Reshaping an antibody against an Actinomyces bacteriocin-protection protein

A lone tryptophan sits amid the charged helices of this target, an Actinomyces bacteriocin-protection protein of the YdeI/OmpD-associated family. All structures and binding changes here are computed, not measured.

Target sequence: MSNEQTGIPAELAEALSGNETAEKIFAALPSSHQNEYLRWIGEAKRAETRQRRAAKAVEMLVDKHG

Starting antibody Fv: VH: QVQLVQSGAEVKKPGSSVKVSCKASGGRFSNFRISWVRQAPGQGLEWMGWIIPLLGLTNYAQKFQGRVIITADESSNTAYMELNSLKSEDTAVYYCAKILSEYYDGGRGYSHRALDIWGQGTMVTVSS VL: DIVLTQTPLSLPVSLGDQASISCRSSQSLLFNDEYNFLHWYLQKPGQSPKLLIYKGSDRFSGVPDRFSGSGSGTDFTLKISRVEAEDLGVYFCSQNFQDDELTFGAGTKLELK

Here is the predicted structure of the unmutated complex.
């Protein structure tokens, strides 16, 4: 079983793997910002919501830093 | 401890906009999540949306999509709620409130989204 | 959308009475058979709302133990074992079970007879 405390939510990991630019930007963020994305995505109860939030996060990363 | 202080009362014409401020003290604003709730005179509470200031991420209640803009300025420790195209039914007291930082499972899980600290409210009156 | 129905809408009491306020949800607020996403607030006259109970039954810091929350799923109750003058006002329940929604009940006014 994966330990969500130590990992990236699966939905975010999948979205980042599909966008190399977003993945590089995310890795370079301060830990405070990374942690807020992880919390925001991971706290959703429904997988559909987590997927939508992950897609939005990728979009925001590219728009703000791309 | 943490306090939320809102801007003063406003009187507005129909069709105009209002922007209410919410300044935090006693804590770093970027560590909070801020919700906006309104209350028409003699009525109940109505949630409008929330913001994660660190990321500028917002979530709006469906009723207010397209009319509400919630923002935050980390340098001034202040959140803002702007409501556009005002109508008489928008007459209300507008509150900002902090979302309680406690999570289920000791912070590893789901947010309660209970509102633990409230600003004093801002009366917005919309009249011709 | 999840609808919260509070009863009664007005509850006249004498000081020292027990009081009981109901909040019923159109859908279960119980997640994973463990977590209730239901909270209670008191709004005293002329004041902002204040958090009393969260997670269905947990008293928020500084809330007197005469306040208790109970129930699960669709039916929740706020009880005051001995009403004091400072308890008068409007009580609201709220829910955030759905990820992008926060709604409130219409309120229950606790007032002197």
């Amino acid at each position: 079983m994966s330990n969500e405390q130590t990992g990236i939510p699966a939905e975010l990991a999948e979205a980042l793997s599909g966008n190399e630019t977003a993945e590089k930007i995310f890795a370079a963020l301060p830990s405070s910002h990374q942690n807020e994305y992880l919390r925001w995505i991971g706290e959703a109860k429904r997988a559909e919501t987590r997927q939508r939030r992950a897609a939005k996060a990728v979009e925001m990363l590219v728009d703000k830093h791309g | 401890q943490v306090q939320l202080v809102q801007s003063g009362a406003e009187v507005k014409k129909p069709g105009s906009s209002v922007k209410v401020s919410c300044k935090a003290s006693g804590g770093r604003f970027s560590n909070f999540r801020i919700s906006w709730v309104r209350q028409a005179p003699g009525q109940g509470l109505e949630w409008m949306g929330w913001i994660i200031p660190l990321l500028g991420l917002t979530n709006y209640a469906q009723k207010f999509q397209g009319r509400v803009i919630i923002t935050a300025d980390e340098s001034s420790n202040t959140a803002y709620m702007e409501l556009n195209s005002l109508k008489s039914e928008d007459t209300a007291v507008y509150y900002c409130a902090k979302i309680l930082s406690e999570y289920y499972d000791g912070g590893r899980g789901y947010s309660h989204r209970a509102l633990d600290i409230w600003g004093q409210g801002t009366m917005v009156t919309v009249s011709s | 959308d999840i609808v919260l129905t509070q009863t009664p809408l007005s509850l006249p009491v004498s000081l020292g009475d027990q009081a009981s306020i109901s909040c019923r949800s159109s859908q279960s607020l119980l997640f994973n058979d463990e977590y209730n996403f239901l909270h209670w607030y008191l709004q005293k006259p002329g004041q902002s709302p204040k958090l009393l109970i969260y997670k269905g039954s947990d008293r928020f810091s500084g809330v007197p133990d005469r306040f208790s929350g109970s129930g699960s799923g669709t039916d929740f109750t706020l009880k005051i074992s001995r009403v004091e003058a400072e308890d008068l006002g409007v009580y609201f329940c709220s829910q955030n079970f759905q990820d992008d929604e926060l709604t409130f009940g219409a309120g229950t006014k606790l007032e002197l007879k």

Numbering runs sequentially along each chain. Each mutant is built on and compared with the best design so far, the incumbent.

The first mutant has asparagine in place of heavy-chain Arg33, tyrosine in place of heavy-chain Ile52, serine in place of heavy-chain Tyr103 and asparagine in place of light-chain Asp100. On the target, Arg33 pairs with Glu36 and Glu43, Ile52 touches Glu36 and Trp40, Tyr103 touches Arg39, and Asp100 pairs with Arg52 and Arg53. Predicted affinity is much lower. No reliable pose emerges, perhaps because both charged anchors vanish.

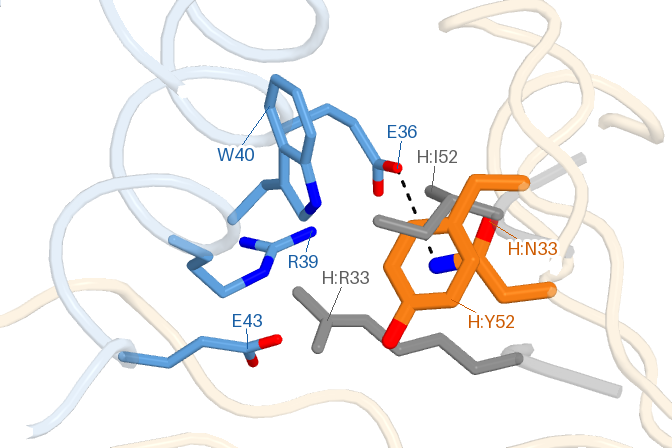
Heavy-chain Asn33 and Tyr52 near target Glu36, Trp40 and Glu43, with old side chains gray, new ones orange and target residues blue. Only one of the repeated predictions is pictured each time, with dashes for its possible hydrogen bonds; the discussion ignores those that don't recur across predictions.

Next, the heavy chain takes threonine in place of Arg33, proline in place of Ser111 and methionine in place of Arg113. All three originals contact target Glu43. Predicted affinity falls sharply. The antibody docks differently, with Pro111 against target Trp40 and Met60; the lost salt bridges may have oriented it.

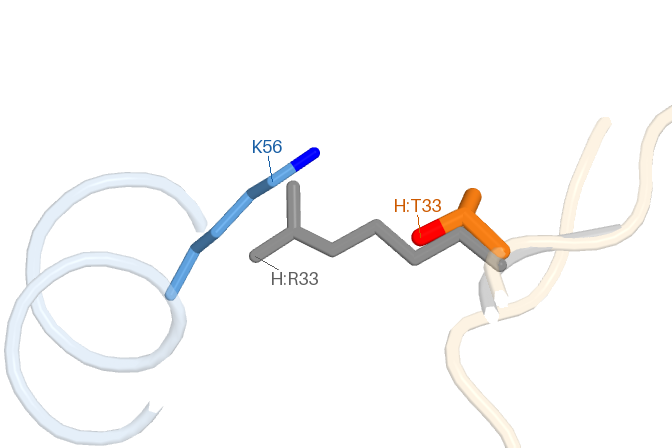
Heavy-chain Thr33 and target Lys56, with the old binder overlaid on the new pose.

Another mutant puts phenylalanine in place of heavy-chain Leu54, arginine in place of heavy-chain Leu57, tyrosine in place of heavy-chain Arg108 and glycine in place of light-chain Asp99. Leu54 touches target Ser32, His33 and Glu36, Leu57 covers target Trp40 and Met60, and Arg108 has no stable partner. Asp99 grips the target's Lys45 loop and Thr49. Predicted affinity is far lower, with no trustworthy pose. Charging a hydrophobic contact and removing that grip are both plausible costs.

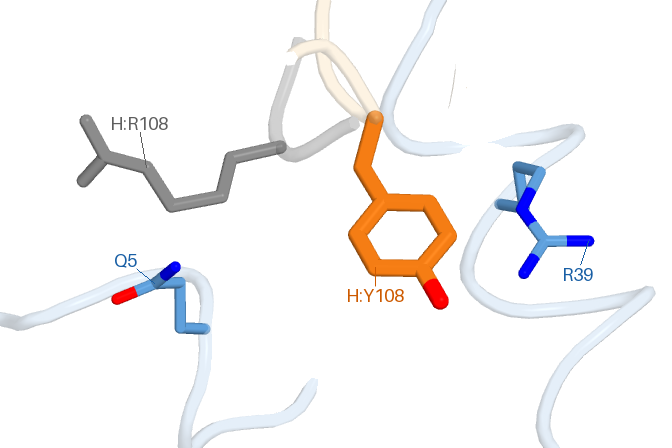
Heavy-chain Tyr108 near target Gln5 and Arg39, overlaid on the incumbent's pose.

Now come threonine in place of heavy-chain Tyr103, histidine in place of heavy-chain Tyr110 and isoleucine in place of light-chain Phe31. Tyr103 rests on target Arg39, the others on target Lys45. Predicted affinity is lower. Only Ile31 keeps contact, suggesting that the tyrosines usefully cover these long side chains.

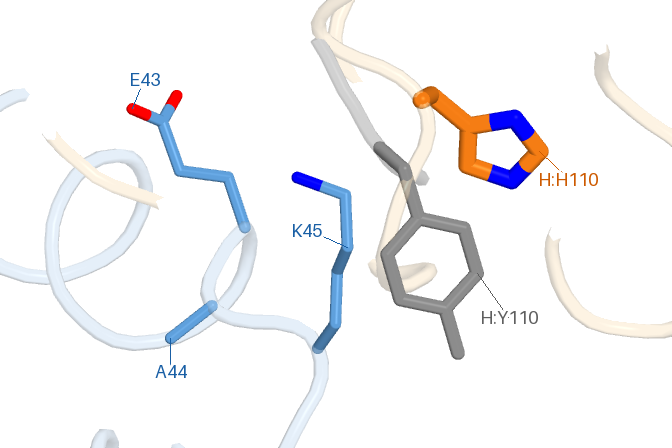
Heavy-chain His110 near target Glu43, Ala44 and Lys45.

The heavy chain next receives phenylalanine in place of Leu54, methionine in place of Leu57, lysine in place of the unengaged Arg108 and serine in place of Tyr110. The leucines lie on the target's helices, Tyr110 on its Ala44 and Lys45. Predicted affinity drops steeply. Phe54 and Met57 still make contact, but Ser110 does not, and Tyr103 leaves target Arg39. Lost aromatic packing may contribute.

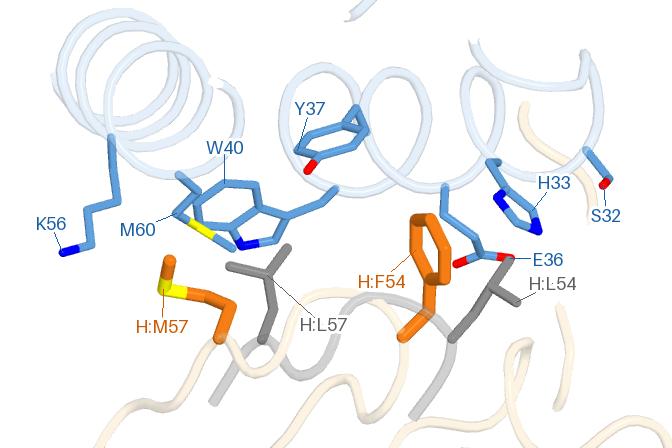
Heavy-chain Phe54 and Met57 near target His33, Glu36, Trp40 and Met60.

The following mutant has arginine in place of Ser101, tyrosine in place of Gly107 and glycine in place of Ser111 in heavy-chain CDR-H3, plus aspartate in place of light-chain Asn96. Ser101 and Gly107 lack partners, Ser111 touches target Glu43, and Asn96 makes a backbone hydrogen bond to target Lys45. Predicted affinity is higher, and all four swaps enter the incumbent. Arg101 pairs with target Glu36 and Tyr107 reaches target Gln5, apparently outweighing weakened contacts, including heavy-chain Arg113's lost bridge to target Glu43.

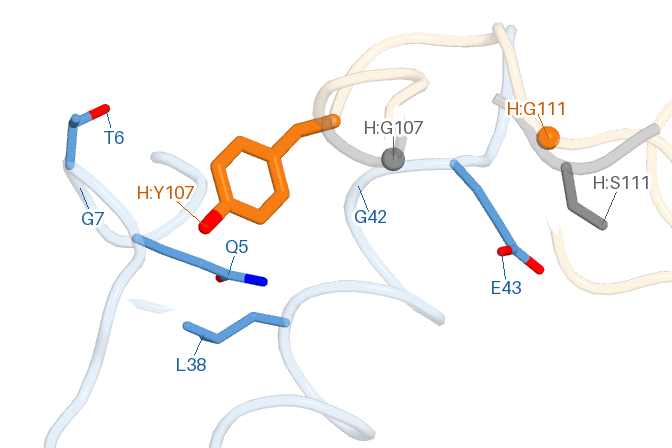
Heavy-chain Tyr107 and Gly111 near target Gln5 and Glu43, with the old binder overlaid on the new pose.

Then come tyrosine in place of heavy-chain Arg33, isoleucine in place of heavy-chain Leu54, glycine in place of heavy-chain Tyr107 and asparagine in place of light-chain Asp96. The originals respectively meet the target's glutamate pair, His33 region, Gln5 and, faintly, Lys45. Predicted affinity declines. Ile54 keeps its partners and Asn96 regains its bond, but Gly107 is disengaged and Tyr33 only hydrogen-bonds to target Glu36, probably a poor substitute for salt bridges.

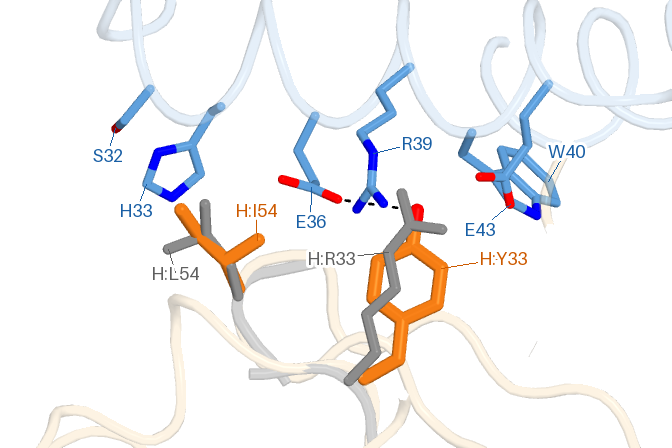
Heavy-chain Ile54 and Tyr33 near target His33, Glu36 and Glu43.

Another heavy-chain mutant carries leucine in place of Phe32, tyrosine in place of Arg33 and aspartate in place of Gly109. Phe32 has no partner, Arg33 bridges the target's glutamates, and Gly109 bonds backbone to backbone with target Glu43. The result is lower predicted affinity. Tyr33 contacts only target Glu36, and Asp109 loses the backbone bond, possibly repelled by Glu43.

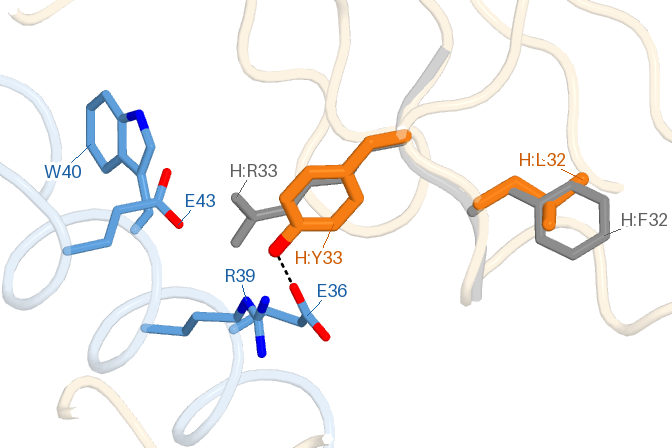
Heavy-chain Tyr33 and Leu32 near target Glu36 and Glu43.

Next are isoleucine in place of Leu54, valine in place of Gly56 and tyrosine in place of Leu57 in heavy-chain CDR-H2, with histidine in place of light-chain Asp100. The first three lie along the target's helices, Gly56 grazing Met60 and Lys64; Asp100 pairs with target Arg52 and Arg53. Predicted affinity is much lower. The pose shifts, His100 finds no partner, and Tyr57 misses target Tyr37 and Lys56. Crowding and lost charge pairing could both matter.

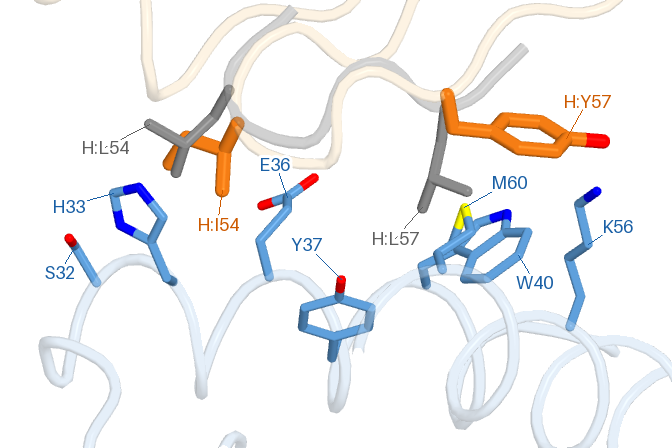
Heavy-chain Ile54 and Tyr57 near target His33, Trp40 and Met60.

A further mutant has tyrosine in place of Leu55, phenylalanine in place of Tyr107 and glutamine in place of Arg108 on the heavy chain, and glutamine in place of light-chain Asp99. On the target, these originals respectively meet His33, Glu36, Tyr37 and Lys64; touch Gln5; approach Arg50; and grip the Lys45 loop. Predicted affinity plunges. No dependable pose forms, perhaps because both ends of the interface are disturbed.

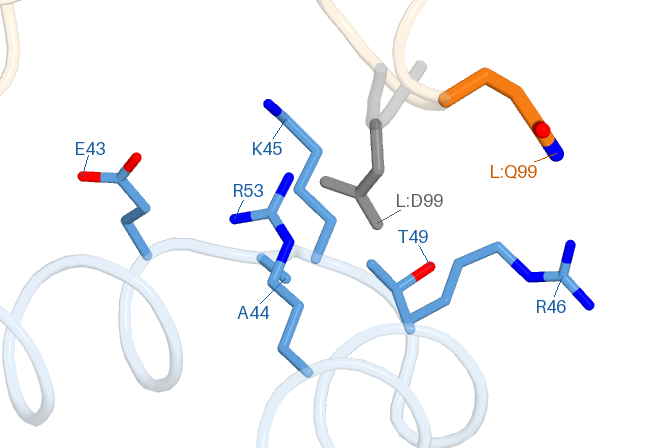
Light-chain Gln99 near target Lys45, Arg46 and Thr49, overlaid on the incumbent's pose.

Now the swaps are isoleucine in place of heavy-chain Thr58, histidine in place of heavy-chain Arg108 and serine in place of light-chain Asp99. Thr58 is unengaged, Arg108 nears target Arg50, and Asp99 holds the target's loop. Predicted affinity ends up far lower. Ser99 bonds to target Glu43 and Arg53 instead, and the shifted pose separates heavy-chain Arg33 from target Glu36. Aspartate probably keeps the loop in register.

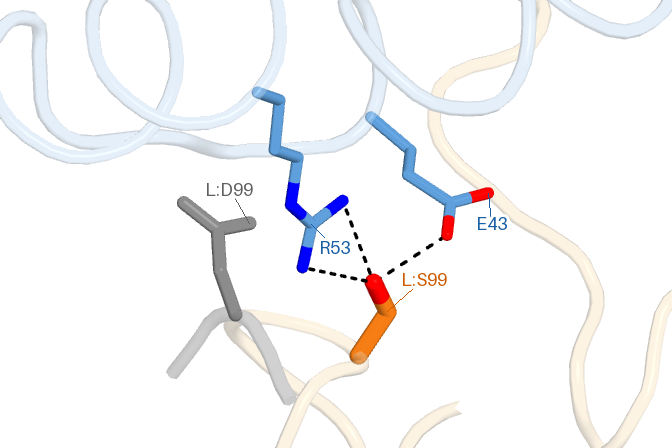
Light-chain Ser99 with target Glu43 and Arg53, the old binder overlaid on the new pose.

The next mutant combines phenylalanine in place of heavy-chain Leu54, tyrosine in place of light-chain Phe97 and leucine in place of light-chain Asp99. Leu54 lies by target His33, while the others hold target Lys45. Predicted affinity is lower. Tyr97 preserves its contacts, but the pose moves and Leu99 merely leans on target Glu43 and Ala44, unable to replace aspartate's hydrogen bonds, a likely cost.

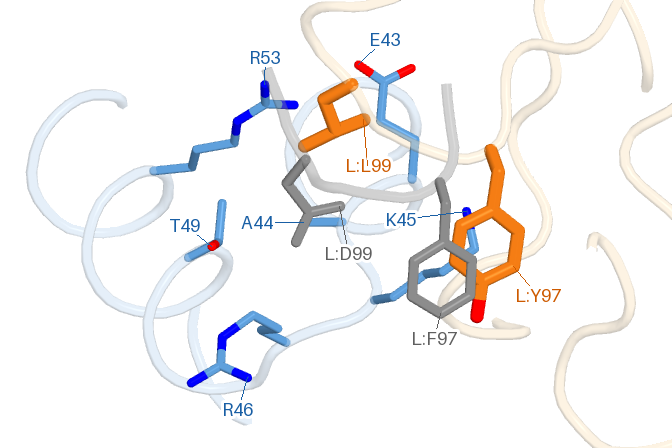
Light-chain Leu99 and Tyr97 near target Glu43, Ala44 and Lys45.

The heavy chain then takes phenylalanine in place of Leu54, leucine in place of Tyr107 and serine in place of Arg108, whose originals sit by target His33, Gln5 and Arg50 respectively. Predicted affinity is much lower. Phe54 keeps leucine's partners, Leu107 loses contact and Ser108 brushes target Gly42, too little change to explain the drop.

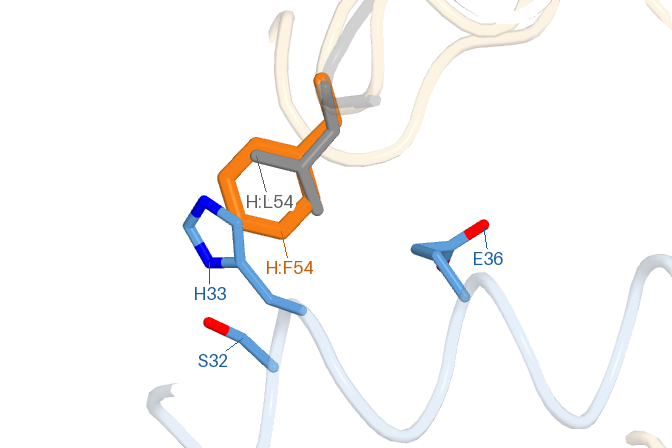
Heavy-chain Phe54 with target Ser32, His33 and Glu36.

Another heavy-chain set is aspartate in place of Asn31, aspartate in place of Gly56 and phenylalanine in place of His112. Only Gly56 touches the target, lightly, at Met60 and Lys64. Predicted affinity rises, and all three swaps join the incumbent. None gains a firm contact, although light-chain Asp99 adds a backbone bond to target Arg53. Attraction to the site's basic residues is possible, but the contacts leave the cause unclear.

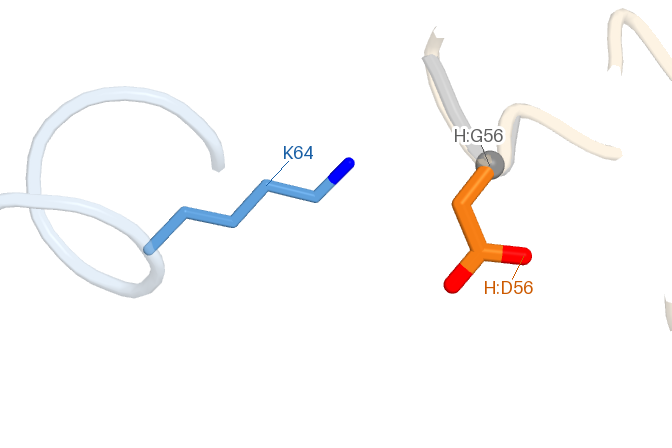
Heavy-chain Asp56 near target Lys64.

The heavy chain also receives tyrosine in place of Arg33, tyrosine in place of Arg108 and aspartate in place of Gly109. Arg33 bridges the target's glutamates, Arg108 is now free, and Gly109 skims target Gly42 and Glu43. Predicted affinity comes out lower. In a shifted pose, Tyr108 reaches target Gln5 and Arg39, but Asp109 is disengaged and Tyr33 again trades salt bridges for hydrogen bonding, probably unfavorably.

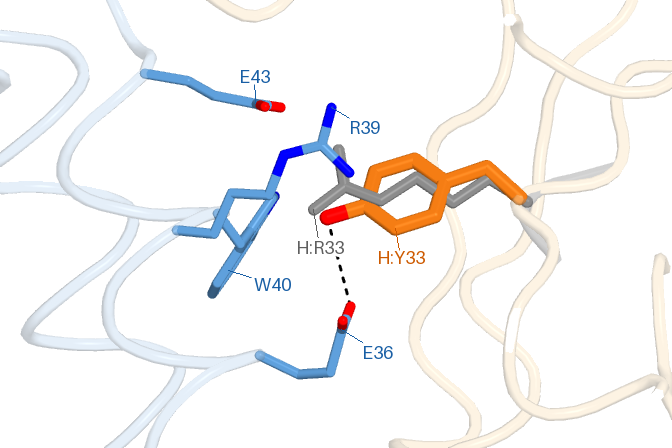
Heavy-chain Tyr33 near target Glu36 and Glu43.

The best design carries heavy-chain Asp31, Asp56, Arg101, Tyr107, Gly111 and Phe112, plus light-chain Asp96. Its predicted affinity is far higher than the start's, and its interface is confidently modelled, with Tyr107 now against target Leu38.

Final sequence: VH: QVQLVQSGAEVKKPGSSVKVSCKASGGRFSDFRISWVRQAPGQGLEWMGWIIPLLDLTNYAQKFQGRVIITADESSNTAYMELNSLKSEDTAVYYCAKILREYYDGYRGYGFRALDIWGQGTMVTVSS VL: DIVLTQTPLSLPVSLGDQASISCRSSQSLLFNDEYNFLHWYLQKPGQSPKLLIYKGSDRFSGVPDRFSGSGSGTDFTLKISRVEAEDLGVYFCSQDFQDDELTFGAGTKLELK

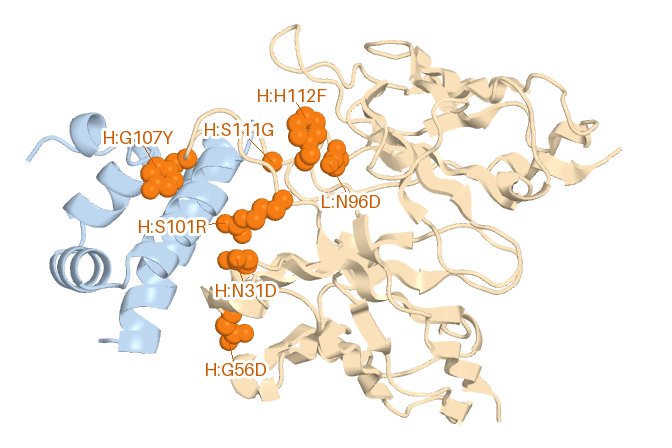
The final complex, target pale blue and antibody pale orange, with changed side chains as orange spheres.

No swap was tested alone, so the lessons are inferences. The predictions favor positive charge facing target Glu36 and Glu43, from heavy-chain Arg33 with Arg101 assisting at Glu36. They favor aliphatic heavy-chain Ile52, Leu54, Leu55 and Leu57 across the target's His33, Tyr37, Trp40 and Met60, with heavy-chain Tyr107 alongside. The target's Lys45 loop suits light-chain aromatics at 31, 37 and 97 and hydrogen bonds from light-chain Asp99, while target Arg52 and Arg53 suit light-chain Asp100. The predictions argue against neutralizing heavy-chain Arg33 or those two aspartates, enlarging the leucines, or putting aspartate at heavy-chain 109 beside target Glu43.